# Shaping a minibinder against RimM

RimM is a bacterial ribosome maturation factor that helps assemble the small ribosomal subunit. The site addressed here spanned several of its strands and the neighbouring loops and helical turns, a surface mixing hydrophobic and acidic side chains.

Target sequence: MKSALQRTVQNQAAGSPQPGEPAFLVIGKIRRPHGVRGEVLMEIHTDFPERVQAGVLVYIGEQLQQHEIVSRRTHRDGLLIRFEGYTTPEAAGVLRNQWVYVRADDRPPLEEGEYYHHQILGMSVYDAGRGFIGWVREILSTGANDVLVIKNEQGIEQLIPFADDWIQEVNVPEKKLKVTILEG

The starting minibinder, 78 residues long: QSRSNPGGPVRYLEGADRRWAVLVRDLEGRFDLHVRADDDERAWRDLSQDEVIAVLAREAPGNAHAAAILDQVRRLPQ

All structures and binding effects described here were computed, and experiments might show something different. Each candidate was made from the best design so far and compared with it.

## The binder's N-terminal loop and strands

The first candidate carried phenylalanine in place of Trp20 and methionine in place of Leu23, and predicted affinity fell sharply. Both positions lay in the binder's first strand. Trp20 had rested against the target's Trp166, while Leu23 had touched the target's Leu159 and hydrogen-bonded to it, backbone to backbone. The candidate could not be placed reliably on RimM. A smaller ring and a more flexible chain may have loosened this hydrophobic fit, but neither swap could be blamed alone.

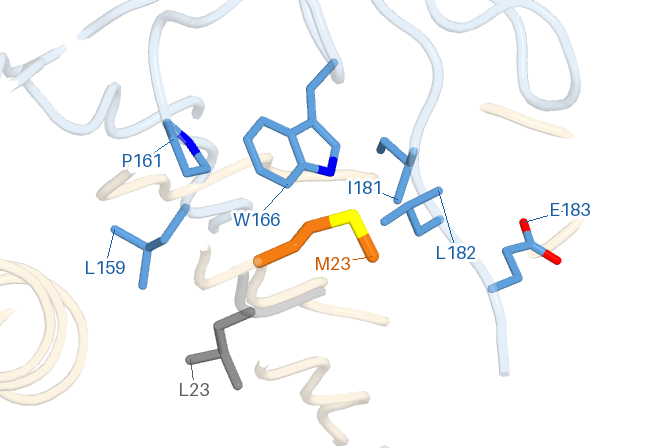
Methionine (orange) in place of Leu23 (gray), overlaid on the earlier pose, with target residues including Leu159, Pro161 and Trp166 in blue. The close-ups each come from a single predicted structure, whose polar contacts are dashed; the text counts only contacts that most of the models share.

With phenylalanine in place of Tyr12 and methionine in place of Arg25, the next candidate came out far behind in the prediction. Tyr12, in the binder's long N-terminal loop, had lain against the target's Gly113, Phe162, Ala163, Asp164 and Ile167. Arg25, in the first strand, had touched the target's Ile156 and formed backbone hydrogen bonds with Arg130 and Gln158. A hydroxyl and a positive charge were removed together, and no dependable complex emerged to show which mattered.

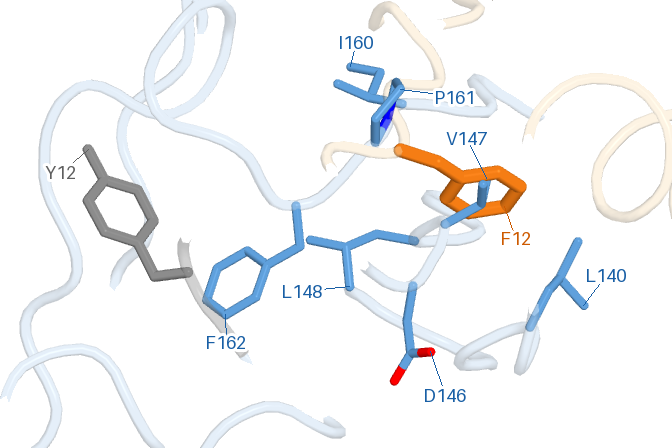
Phenylalanine in place of Tyr12, overlaid on the earlier pose, with the target's Asp146, Ile160 and Phe162.

Threonine in place of Ser4, together with serine in place of Gly7, gave a much poorer predicted binder. In the binder's loop, Ser4 had made no lasting contact, and Gly7 had only grazed the target's Asp47 and Pro49. The new binding arrangement was uncertain, and the sparse original contacts did not explain the loss.

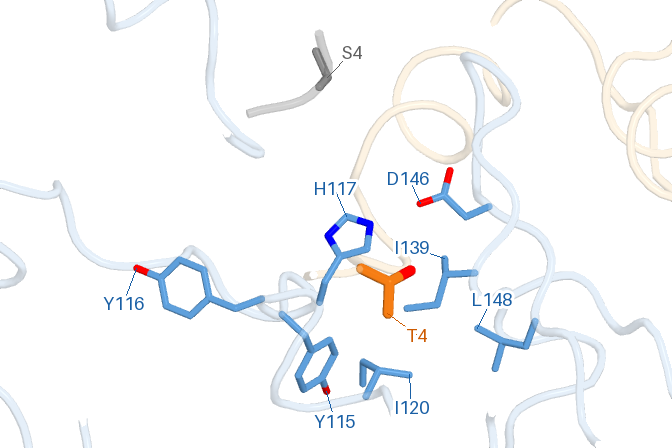
Threonine in place of Ser4, overlaid on the earlier pose, with the target's Tyr115, Tyr116 and His117.

Threonine in place of Asp26 was predicted to be very damaging. This first-strand aspartate had only brushed the target's Arg130 and Ile156, yet the candidate had no well-defined position on RimM. Lost attraction to Arg130 or a disturbed strand might have contributed, although the contacts established neither.

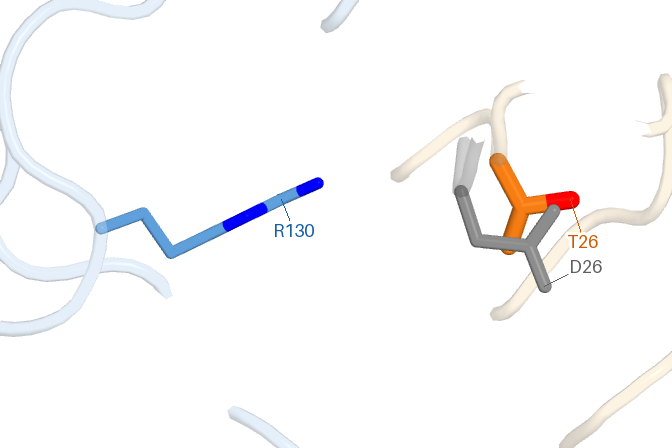
Threonine in place of Asp26, overlaid on the earlier pose beside the target's Arg130.

Asparagine in place of Gly7 and isoleucine in place of Arg45 were together expected to reduce affinity greatly. Gly7 had made only glancing contact, whereas Arg45, in the binder's third strand, had leaned on the target's Gly184 and hydrogen-bonded to its backbone. An isoleucine side chain cannot form that bond, but with paired swaps and no trustworthy complex, the cause stayed open. The starting sequence remained the best design so far.

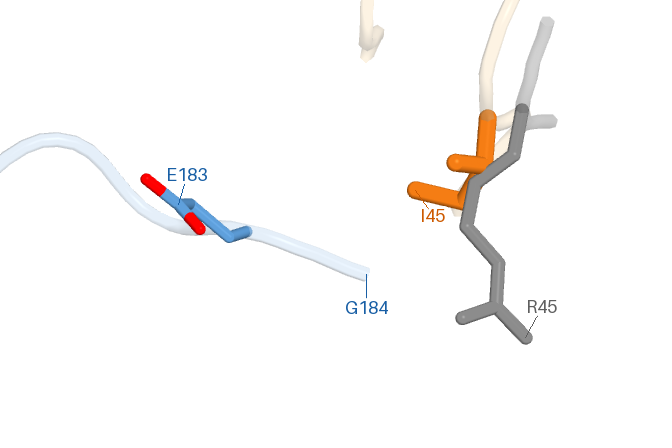
Isoleucine in place of Arg45, overlaid on the earlier pose near the target's Glu183 and Gly184.

## The second helix and the approach to the first strand

Tyrosine in place of Gln72 was expected to enhance affinity greatly. From the binder's second helix, the glutamine had touched the target's Val149 and Leu159 and hydrogen-bonded to Glu157. Tyrosine kept those interactions and also lay against Glu138, Leu140 and Glu157. It probably suited this patch because its ring could cover hydrophobic side chains while its hydroxyl served the acidic rim. Nearby, the binder's Arg25 gave up its contacts with the target's Ile156 and Gln158 and paired with the backbone of Glu157. The swap was carried forward.

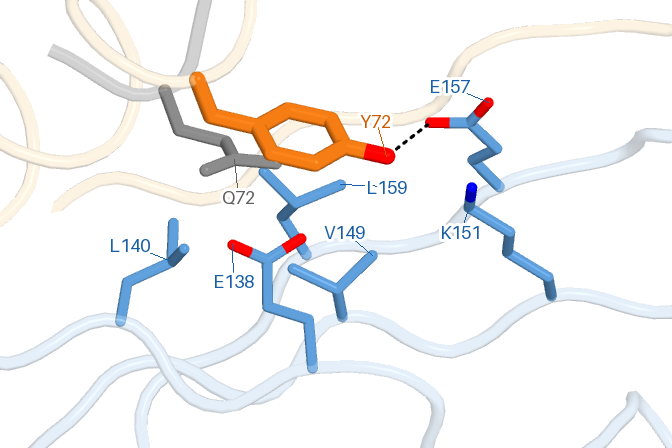
Tyrosine in place of Gln72, among the target's Glu138, Leu140, Val149, Glu157 and Leu159.

With leucine in place of Asp17, predicted affinity rose. The aspartate, in the loop leading into the first strand, had scarcely reached the target's Asn145. Leucine settled against Ala163 and Trp166, plausibly supplying a hydrophobic partner while removing a negative charge near an acidic target loop. The binder's Arg11 also gained backbone hydrogen bonds with the target's Asp146, and Tyr12 bonded to the target's Asp164. Leu17 joined Tyr72 in the best design so far.

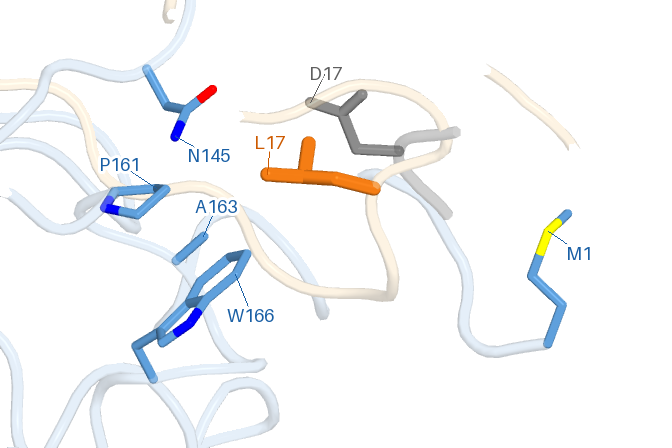
Leucine in place of Asp17, with the target's Asn145, Pro161, Ala163 and Trp166.

A candidate with tyrosine in place of Ala21 and tryptophan in place of His65 came out far behind in the prediction. Position 21, in the first strand, only skimmed the target's Leu159 and Pro161 with either side chain. In the second helix, tryptophan kept histidine's hydrogen bond to the target's Asn145 and its contacts with Val147 and Pro161, but leaned on Asn145 instead of Thr142. Although the binder's Leu13 and Trp20 gained contacts, Arg11 lost its backbone pairing with Asp146, Tyr12 its bond to Asp164, and Leu17 its contact with Trp166. Added bulk may have shifted the loop, though neither swap was tested alone.

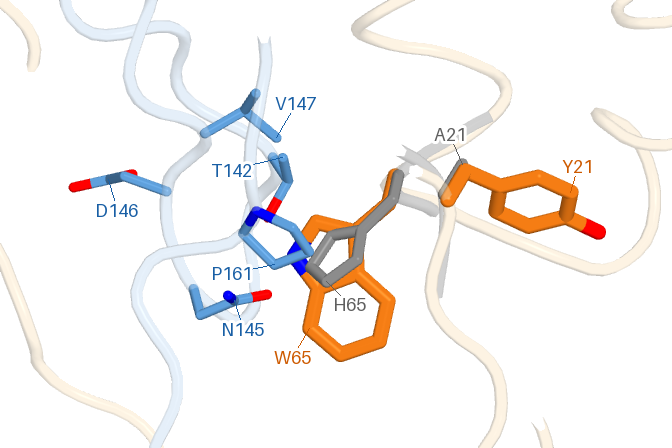
Tryptophan in place of His65 and tyrosine in place of Ala21, with the old binder overlaid and the target's Thr142, Asn145, Val147 and Pro161 drawn.

Tyrosine in place of Ala16 left predicted affinity about the same and was not kept. This loop alanine had lightly touched the target's Asp165, and the tyrosine found no steady partner. A large ring apparently offered little without a surface to rest on.

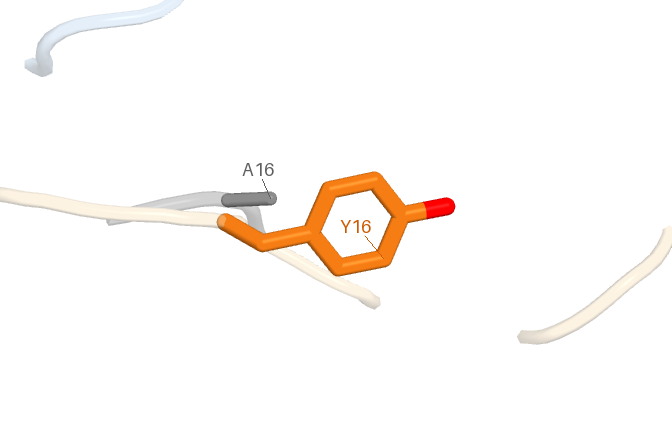
Tyrosine in place of Ala16, with the old binder overlaid and no target residue close enough to draw.

Glutamate in place of Tyr72 made predicted affinity fall steeply. The tyrosine had covered the target's Leu140, Val149 and Leu159, and without it no convincing complex was found. Glutamate would both remove the ring and bring a negative charge close to the target's Glu138 and Glu157, so lost packing and repulsion were likely causes. Tyr72 stayed.

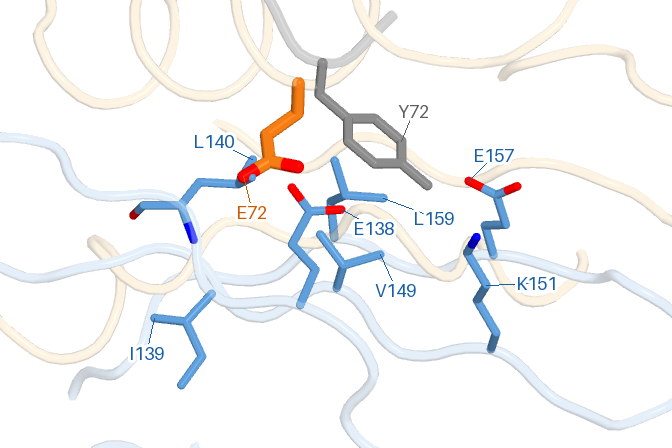
Glutamate in place of Tyr72, overlaid on the earlier pose with the target's Glu138, Leu140, Val149 and Glu157.

## Along the binder's loop and helices

Valine in place of Leu13 was predicted to be tolerated, with no clear gain. Like leucine, it touched the target's Asn145 and formed backbone hydrogen bonds with Phe162 and Asp164, which may explain the tie. Elsewhere, the binder's Pro9 gained contact with the target's Phe48, while Arg11 lost its backbone pairing with Asp146, and Leu17 and His65 lost some packing. The swap was not carried forward.

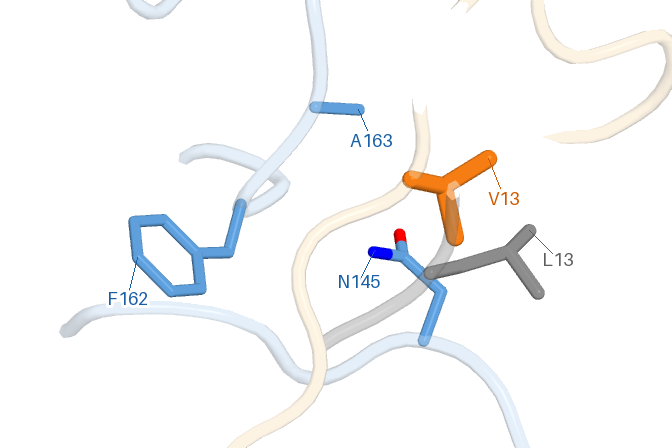
Valine in place of Leu13, beside the target's Asn145, Phe162 and Ala163.

The candidate with tyrosine in place of Glu59 came out level in the prediction and was set aside. Neither side chain made lasting contact with RimM from this position in the binder's first helix, so the change in size and charge probably had little to act on.

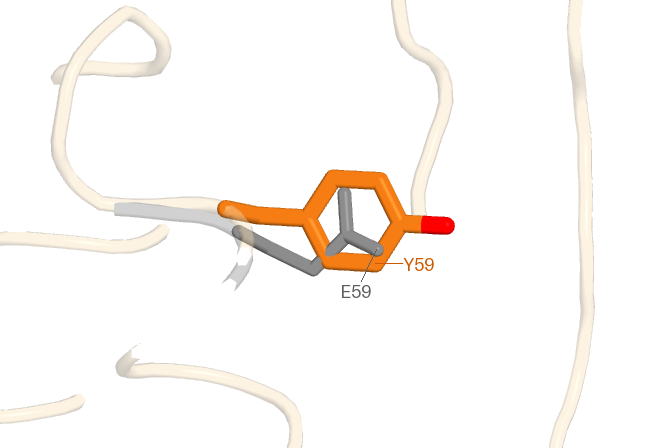
Tyrosine in place of Glu59, with the old binder overlaid and no target residue within drawing distance.

Tryptophan in place of Arg11 produced a far poorer predicted binder. This loop arginine had formed a salt bridge with the target's Glu114, touched Ala144 and hydrogen-bonded through its backbone to Asp146. Tryptophan abandoned all of these for contact with the target's Phe48, and the neighbouring Tyr12 lost its bond to the backbone of the target's Asp164. The new aromatic contact seemingly could not make up for the disrupted polar network, and Arg11 was retained.

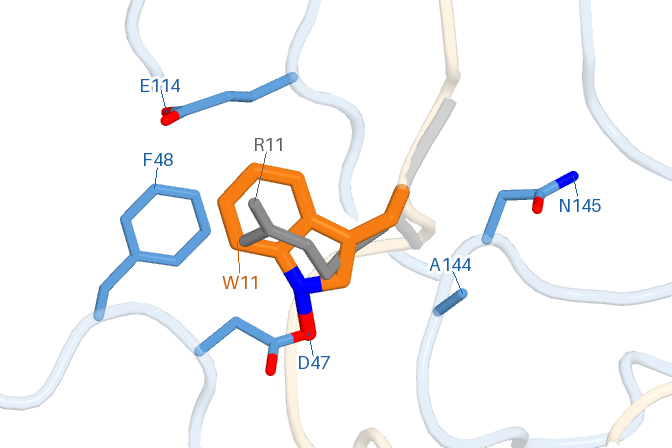
Tryptophan in place of Arg11, with the old binder overlaid, near the target's Phe48, Glu114 and Ala144.

Leucine in place of Tyr12, combined with asparagine in place of Arg25, left predicted affinity essentially unchanged. Leucine still lay against the target's Phe162, Ala163 and Ile167, though it lacked tyrosine's side-chain hydrogen bonds. Asparagine kept the backbone pairing with the target's Glu157 but lost the salt bridge. The binder's Val10 shed some packing, while its Asp26 gained a salt bridge with the target's Arg130, so gains may have offset losses.

The pair was not adopted, but it showed that neither original side chain was indispensable here. The contacts did not explain why phenylalanine and methionine had fared so much worse, although that candidate had lacked Tyr72 and Leu17.

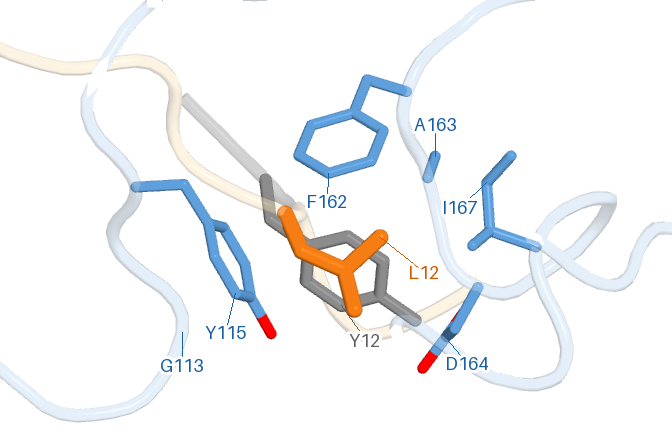
Leucine in place of Tyr12, with the old binder overlaid, among the target's Phe162, Ala163, Asp164 and Ile167.

Glycine in place of Leu13 and methionine in place of Ile69 were together predicted to be advantageous. Glycine gave up the contact with the target's Asn145 but preserved the backbone bonds to Phe162 and Asp164, and the binder's Arg11 now rested on Asn145 and Asp146. In the second helix, isoleucine had been touching the target's Leu159, whereas methionine reached Val147 as well. The binder's Pro9 gained contact with the target's Phe48, while Val10 and Tyr12 lost some interactions. A longer hydrophobic reach from the helix, a less crowded loop, or both could account for the gain. The swaps were carried forward together.

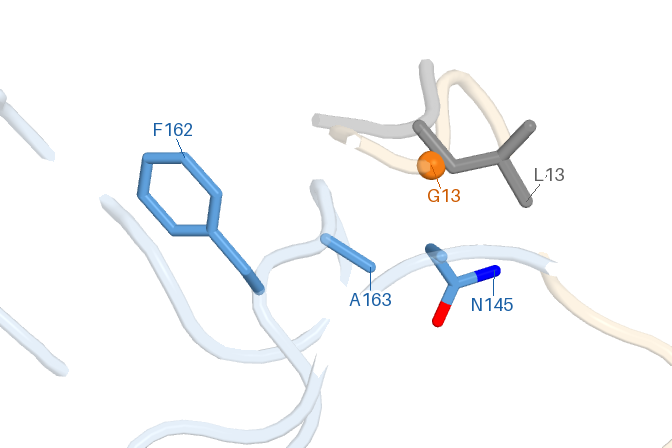
Glycine in place of Leu13, with the old binder overlaid, beside the target's Asn145, Phe162 and Ala163.

Threonine in place of Ser4, this time with phenylalanine in place of Gly7, gave a comparable predicted binder and was not retained. Position 4 went from a faint contact with the target's Ser141 to no steady one. Position 7 lost its backbone bond to the target's Asp47, and the new ring merely grazed Arg51. The binder's Pro9 also lost its contact with Phe48, and Leu17 its backbone bond to Asp165. Swaps at positions 4 and 7 had been far more costly in the starting design, so a better-anchored interface may have cushioned them here, though the replacements at position 7 also differed.

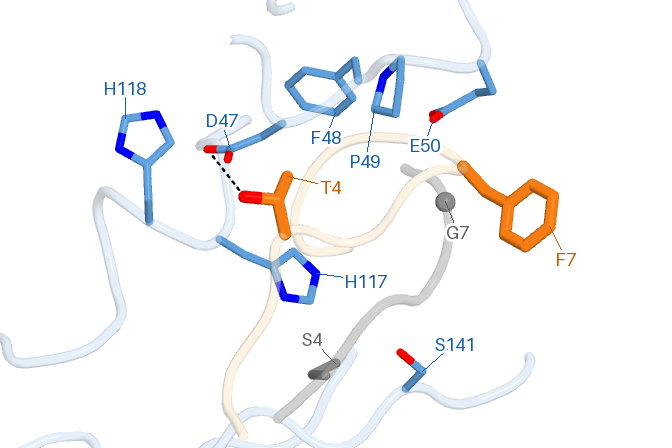
Phenylalanine in place of Gly7 and threonine in place of Ser4, with the target's Asp47, Phe48, Pro49 and Ser141.

## The interface as a whole

The best design overall carried glycine in place of Leu13, leucine in place of Asp17, methionine in place of Ile69 and tyrosine in place of Gln72. It came out far ahead of the start in the prediction, with a confidently modelled interface.

Its sequence: QSRSNPGGPVRYGEGALRRWAVLVRDLEGRFDLHVRADDDERAWRDLSQDEVIAVLAREAPGNAHAAAMLDYVRRLPQ

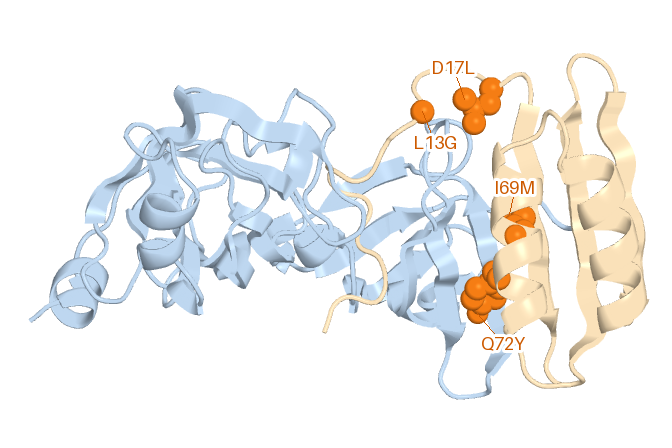
The whole final complex, with RimM in pale blue, the binder in pale orange and the side chains that differ from the start as orange spheres.

The predictions favored a binder helix that covered RimM's hydrophobic strand surface of Leu140, Val147, Val149 and Leu159. Tyrosine at binder position 72 was the clearest preference, combining a broad ring with a hydrogen bond to the target's Glu157. Methionine at 69 was favored in partnership with glycine at 13, and histidine at 65 supplied both packing and hydrogen bonding.

In the binder's loop, the predictions favored a hydrophobic side chain at 17 against the target's Ala163 and Trp166, and arginine over tryptophan at 11. Val10 and Tyr12 provided packing around the target's Phe162, with leucine tolerated at 12 in a paired swap. Position 13 bonded through its backbone, as did strand positions 23 and 25, while the binder's Trp20 rested on the target's Trp166.

The choices to avoid, by these predictions, were a negative charge at 72, tryptophan at 11 and threonine at 26. Extra bulk at 21 and 65, and replacements of Trp20, Leu23 or Arg45, also called for caution, though these were judged only in pairs. Aromatic rings at 16 and 59, which found no steady partner on RimM, brought no predicted benefit.